Recognition of a Myb-like domain by a nanobody

A binder for this site faced a mixed chemical surface: helices in which acidic and basic side chains lay among hydrophobic ones, followed by a loop containing proline and phenylalanine. Covering such a surface means stripping water from charged and nonpolar groups alike. The target was a Myb-like domain-containing protein from Pentapetalae, and the binder was a nanobody (VHH). All structures and outcomes described here were computed, and none was checked by experiment.

Target sequence: MASMSSHGSGTWTVTQNKAFEKALAVYDQDTPDRWLNVAKAVGGKTAEEVKRHYALLVEDVKFIESGQVPFPYRTSGGGNQG

Starting nanobody: EVQLVESGGGVVQPGGSLRLSCAASGFTFSDYYMYWYRQAAGIERELIASITLLGRTAYVDSVKGRFTISRDNSENTMYLQMNSLRAEDTGLYYCAAGPPNNLRARDGNYKYWGQGTLVTVSS

The predicted pose of the binder on its target:
């Protein structure tokens, strides 16, 4: 009945991120099958989800290269005011 | 229990080279994105280089072509090879480990930080 639960939750585990990076090294050409193959290697993510994950990685690299990454000296909520 | 320990800093003349190391313990090093930051006097720490789980790298433009970040997962160690050093590279250099489930450096959720190693470039 409800067989499509838990897919696309947006949460990526350490194991999935490691598999994702390995898959990107193997499937490094922009072929029509790229994201399907990456998704198969990751497990528990769709081709659309892995494509989106890659887009976030690319965006992060651009931010790093431009010097736009701020220092995170306030990493957790500990202030006096909410 | 978790430690990141930077080493290899020192005094070097302009045009010289240094190799920094960041030795990790107390966590599964190979599961973490790793980063180098630096801080010159009177300036906020700035991210200068990043390396992903499989060794993809990114650099700010000011060090690109001069610095090389690398990692050796069998030794739980990250490196920063710094060539063609300039006076502007003087500062305290820190390594950091990002959260394993977050690819975005700009989110600022680094899990572990080192204490820093000093690099002085002076004639």
């Amino acid at each position: 009945m409800a067989s499509m639960s838990s897919h696309g939750s947006g949460t990526w585990t350490v194991t999935q991120n490691k598999a994702f990076e390995k898959a990107l090294a193997v499937y490094d050409q922009d072929t029509p099958d790229r994201w399907l193959n990456v998704a198969k290697a990751v497990g528990g993510k769709t081709a659309e989800e892995v494509k989106r994950h890659y887009a976030l990685l690319v965006e992060d690299v651009k931010f790093i290269e431009s010097g736009q990454v701020p220092f995170p000296y306030r990493t957790s909520g500990g202030g006096n005011q909410g | 229990e978790v430690q990141l320990v930077e080493s290899g800093g020192g005094v070097v003349q302009p045009g010289g080279s240094l190799r920094l190391s960041c030795a990790a313990s107390g966590f599964t090093f190979s599961d973490y994105y790793m980063y180098w930051y630096r801080q010159a006097a009177g300036i906020e720490r700035e991210l200068i280089a990043s390396i992903t789980l499989l060794g993809r790298t990114a650099y700010v433009d000011s060090v690109k072509g001069r610095f090389t970040i690398s990692r050796d997962n069998s030794e739980n160690t990250m490196y920063l090879q710094m060539n063609s050093l300039r006076a502007e590279d003087t500062g305290l250099y820190y390594c950091a480990a990002g959260p394993p489930n977050n690819l975005r450096a700009r989110d600022g959720n680094y899990k572990y930080w080192g204490q820093g190693t000093l690099v002085t470039v002076s004639s």

Residues were numbered sequentially along each chain, without an antibody scheme. In the starting model, the nanobody's CDR1 and CDR2 loops met the target's helical stretch from V14 to K22, while CDR3 reached H53, E59, D60, F63, I64 and P72. The framework covered target I64, V69 and F71 and made polar contacts with E65. This design was the first running best, and each mutant was made from, and compared with, the running best of the moment.

The first mutant combined L to P at position 54 in CDR2 with N to S at position 109 and Y to W at position 110 in CDR3, and was predicted to bind more weakly. Binder L54 had rested against target E21 and K22, and Y110 against P72, while N109 had no stable partner. The mutant could not be placed reliably, so its contacts offered no explanation.

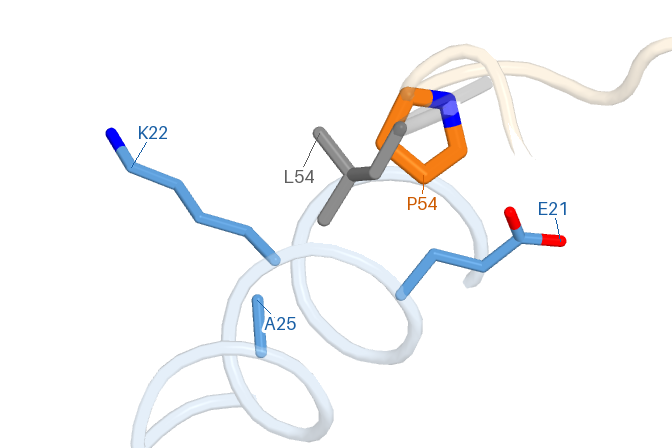
L to P at position 54 beside target E21, K22 and A25, with the old side chain gray, the new one orange and target residues blue. Throughout, dashed lines are the polar contacts of just the one model drawn; the text counts only contacts that most of the models share.

Changing T to N at position 52, G to N at position 108 and Y to V at position 110 also gave a predicted loss. In CDR2, T52 had hydrogen-bonded to target E21; in CDR3, G108 had grazed the target's loop and Y110 had covered P72. Again no dependable binding geometry emerged, and no single change could be blamed.

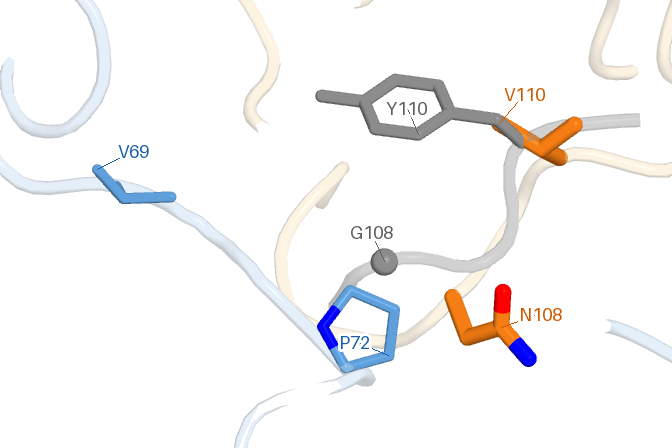
G to N at position 108 and Y to V at position 110, with target V69 and P72.

With S to G at position 50 and L to P at position 53, both in CDR2, predicted affinity was far lower. Binder S50 had only brushed target I64, but L53 had lain across N17, K18 and E21. Proline restricts a backbone and glycine loosens it, so the loop may have lost its shape, though the modelled complex was too uncertain to tell.

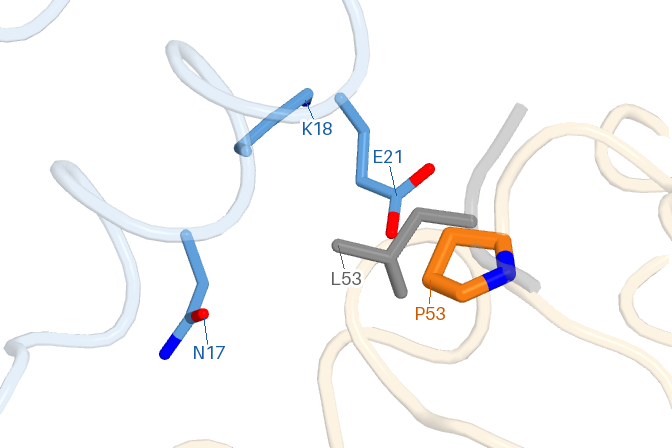
L to P at position 53, with target N17, K18 and E21.

A CDR3 mutant, N to Y at position 101 with A to K at position 105, was about level by the score and was not kept. The nanobody shifted, and K105 retained neither of alanine's contacts with target D60 and I64. Binder L103 took these over, while Y101, at a formerly marginal position, replaced it against target H53 and also made a backbone hydrogen bond to D60. Binder P100 lost its hold on V14 and N17, and the exchanges apparently cancelled out.

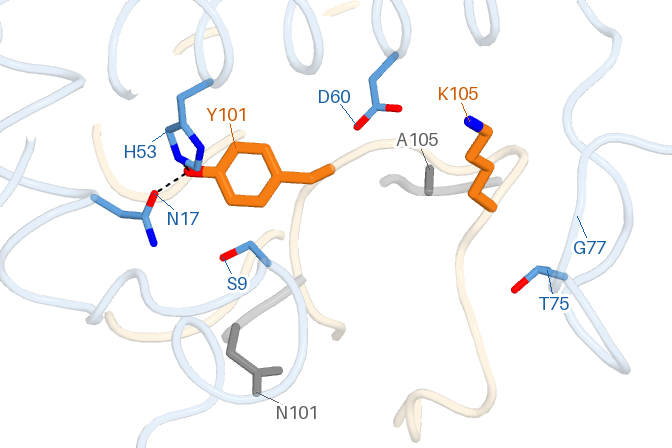
N to Y at position 101 and A to K at position 105 near target N17, H53 and D60, with the old binder laid onto the new pose.

The single change of L to E at position 54 gave a predicted gain and became the running best. Glutamate kept leucine's packing against target E21 and K22 and added a backbone hydrogen bond to E21, while binder R106 gained one to D60. Its methylene groups could stand in for leucine, and its charge probably suited the nearby target lysines K18 and K22.

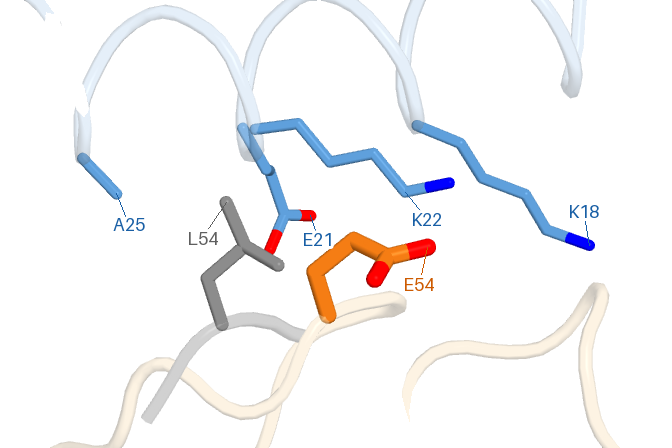
L to E at position 54, with target K18, E21, K22 and A25.

Next came A to V at position 105 and G to L at position 108, a mutant predicted to bind more tightly; both changes were carried forward. Valine preserved the backbone hydrogen bond to target D60 and extended the packing from I64 to D60, F63 and V69. Binder R104 gained salt bridges to E59 and D60, although R106 lost its new bond. Since L108, like glycine, only skimmed target P72, fuller coverage of the hydrophobic patch by valine was a plausible cause, but it was not isolated.

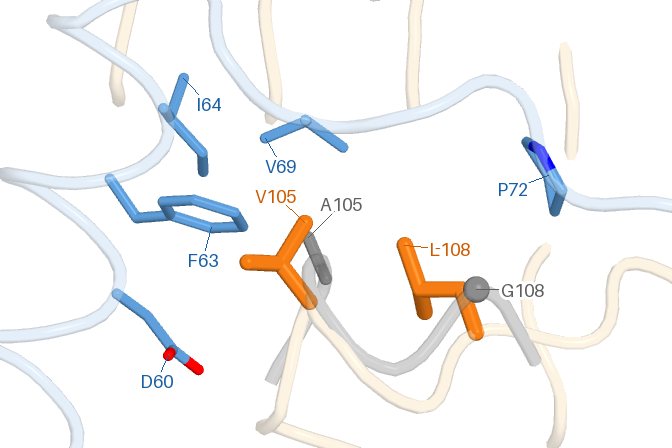
A to V at position 105 and G to L at position 108, with target D60, F63, I64, V69 and P72.

The pair D to Q at position 31 and R to I at position 104 was inferior by the score. In CDR1, glutamine still touched target V14 but lost the salt bridge to K18. In CDR3, isoleucine traded the bridges to E59 and D60 for contact with L57 and I64. The new nonpolar packing seemingly did not repay the loss of charge pairing at two sites.

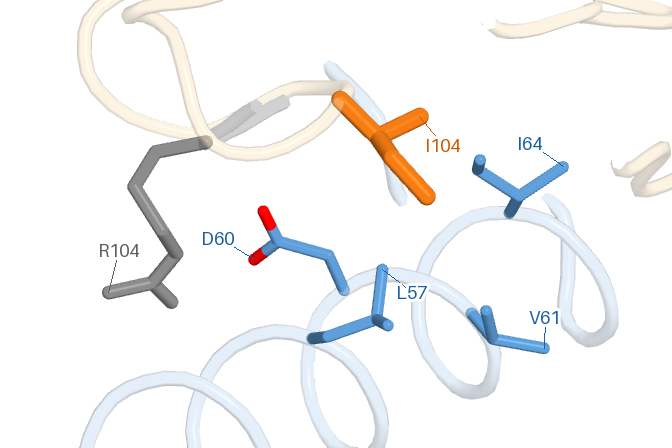
R to I at position 104 near target L57, D60, V61 and I64, with the old binder laid onto the new pose.

Changing Y to N at position 33 and N to Y at position 109 lowered predicted affinity. Position 33, in CDR1, lost its faint contact with target N17 and E21, and Y109 remained at the fringe of the target's loop. Binder L53 and E54 both lost backbone hydrogen bonds to E21, which may have outweighed a new salt bridge from binder R56 to that residue.

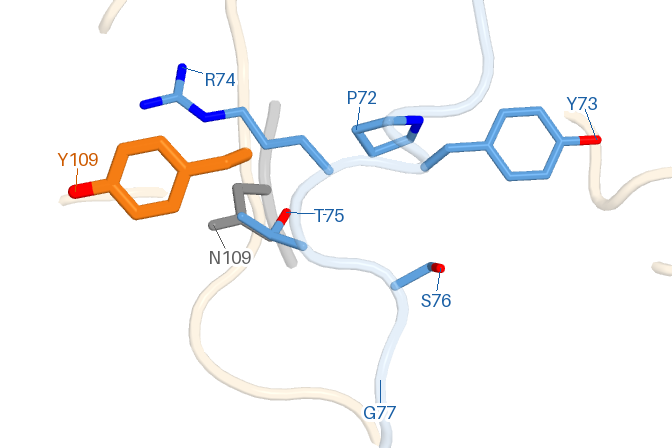
N to Y at position 109, with the target stretch from P72 to G77.

A mutant with G to N at position 55, R to Y at position 56 and R to W at position 106 was superior by the score and became the running best. Binder R56 had leaned on target E21 and L24, whereas tyrosine lay against E21 and hydrogen-bonded to the backbone of E21 and A25. Tryptophan gave up a salt bridge to E59 but kept contact with F63 and added P70, both natural partners for an aromatic ring. Position 55 stayed peripheral, so the aromatic residues seemed the likelier contributors.

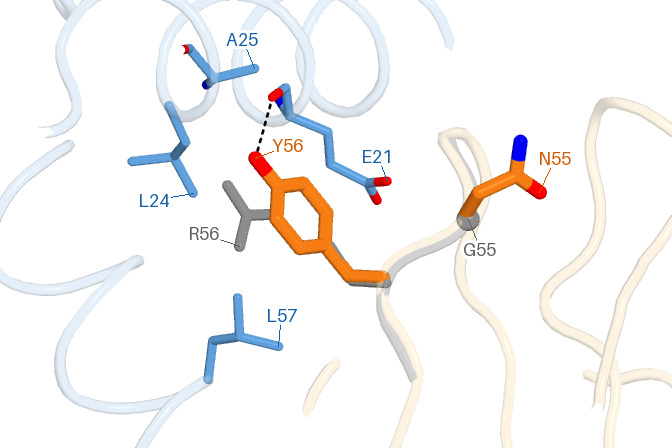
R to Y at position 56 and G to N at position 55, with target E21, L24, A25 and L57.

Combining T to D at position 52 with Y to G at position 56 brought a large predicted loss. Both original side chains had hydrogen-bonded to target E21. No trustworthy pose was found, but removing the ring while placing a carboxylate near that glutamate was probably unfavorable.

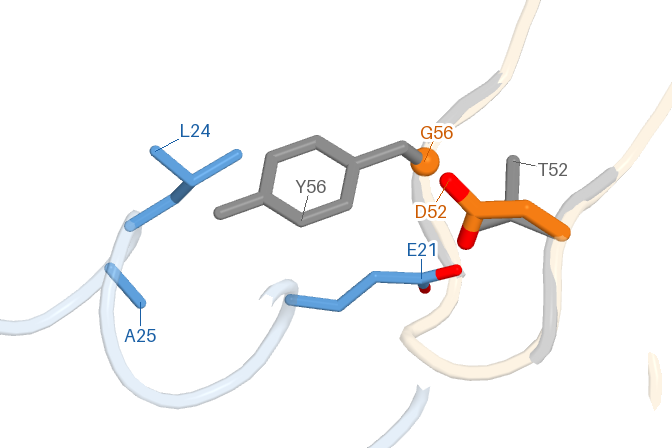
Y to G at position 56 and T to D at position 52 near target E21, L24 and A25, with the mutant laid onto the earlier pose.

The mutant bearing D to Y at position 31 and L to H at position 53 was predicted to bind much more weakly. Tyrosine kept contact with target V14 but forfeited the salt bridge to K18. Histidine still touched K18 and added a hydrogen bond to N17, and binder Y33 gained bonds to N17 and E21. The lost charge pair may have mattered, but the contacts did not explain so large a decline.

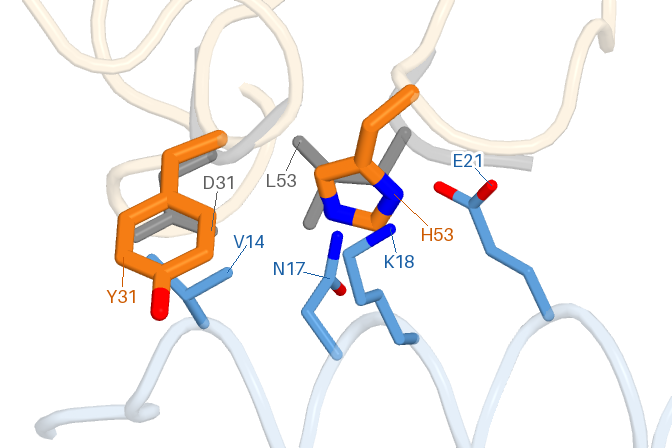
L to H at position 53 and D to Y at position 31, with target V14, N17, K18 and E21.

On its own, L to N at position 103 gave a predicted loss. Leucine had packed against target H53, and asparagine hydrogen-bonded to it instead. An amide must shed water to form such a bond, which may have made it a poor exchange for nonpolar contact.

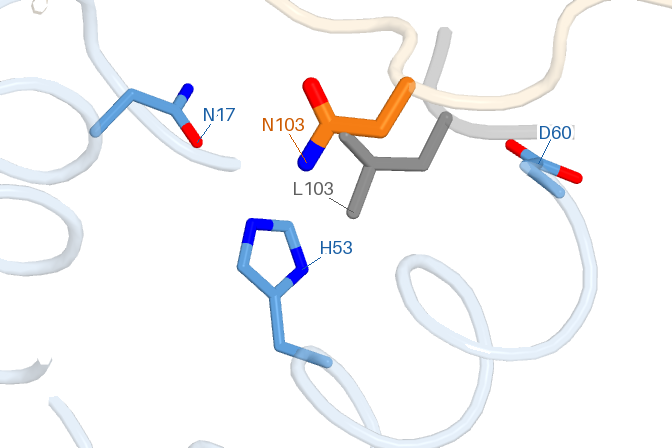
L to N at position 103, with target N17, H53 and D60.

Predicted affinity was also lower after L to V at position 103 and Y to V at position 110. Packing against target H53 gave way to a backbone hydrogen bond, and position 110 lost touch with P72. Valine, though hydrophobic, was perhaps too short for one or both sites.

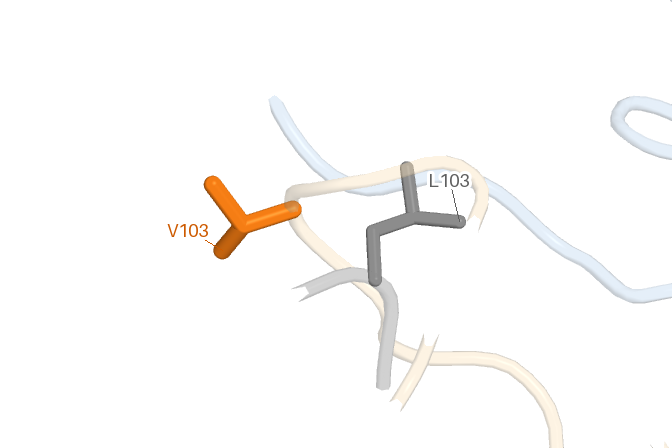
L to V at position 103, with the old binder laid onto the new pose.

The lone change of Y to T at position 110 was inferior by the score. Threonine did not reach target P72, and binder W113 lost its contact there too, while V105 parted from target V69. New contacts elsewhere did not compensate, suggesting that the tyrosine ring helped seat the nanobody on this loop.

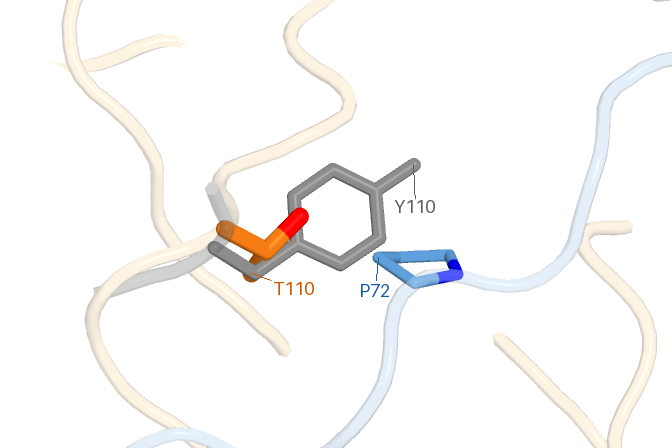
Y to T at position 110, with target P72.

Changing R to E at position 104 made predicted affinity far lower. Arginine had lain against target L56 and bridged E59 and D60, whereas glutamate found no lasting partner, presumably repelled by the acidic pair. The nanobody shifted, losing framework contacts with target E65 and V69.

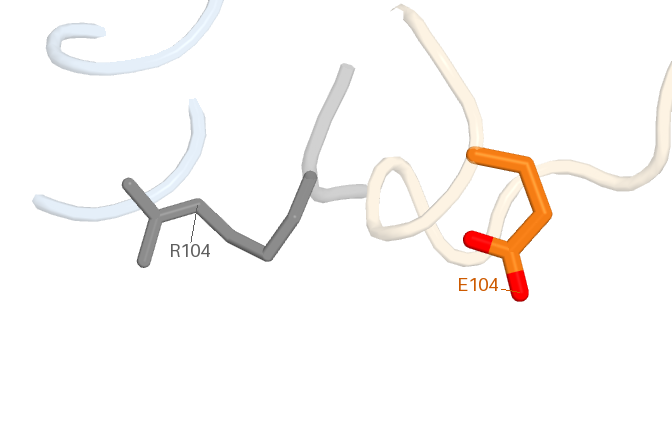
R to E at position 104, with the old binder laid onto the new pose.

The mutant with Y to D at position 56 showed a large predicted loss. Tyrosine's packing and its hydrogen bonds to the target backbone disappeared, and a negative charge now sat close to target E21. Repulsion probably compounded the loss of the ring.

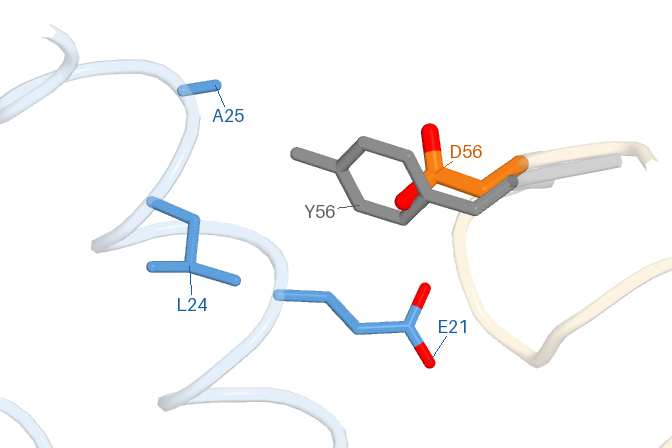
Y to D at position 56, with target E21, L24 and A25.

The best design overall was therefore the ninth mutant, which had accumulated E54, N55, Y56, V105, W106 and L108. It was predicted to bind far more tightly than the starting nanobody, although its interface was modelled with only moderate confidence.

Final nanobody: EVQLVESGGGVVQPGGSLRLSCAASGFTFSDYYMYWYRQAAGIERELIASITLENYTAYVDSVKGRFTISRDNSENTMYLQMNSLRAEDTGLYYCAAGPPNNLRVWDLNYKYWGQGTLVTVSS

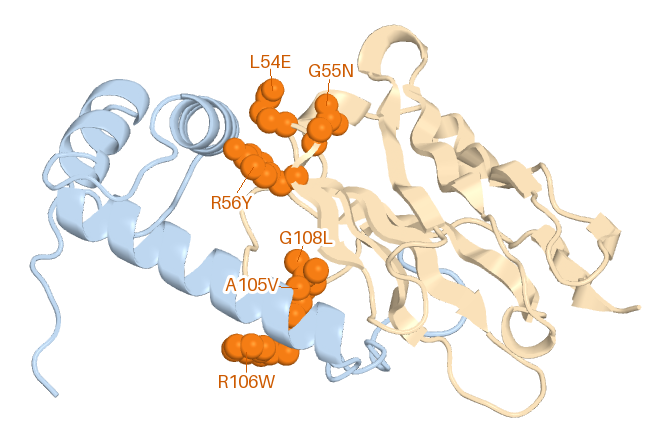
The final complex, with the target pale blue, the nanobody pale orange and side chains differing from the start as orange spheres.

Taken together, the predictions favored a binder that matched charge locally: acidic D31 and E54 near the target's lysines, and basic R104 opposite E59 and D60. Around target E21 they favored the neutral hydrogen-bond donors T52 and Y56, with L53 packed against neighboring K18. The preferred CDR3 offered leucine at 103 to target H53, valine at 105 to I64 and V69, tryptophan at 106 to F63 and P70, and tyrosine at 110 to P72, though several of these preferences rested on combined changes. Framework Y37, R45, L47, D61, K64 and W113 completed the interface but were never varied.

The predictions most clearly disfavored acidic side chains at binder positions 56 and 104, and also disfavored small polar ones at 103 and 110. Less directly, they argued against proline at 53 or 54 and against giving up D31 or T52.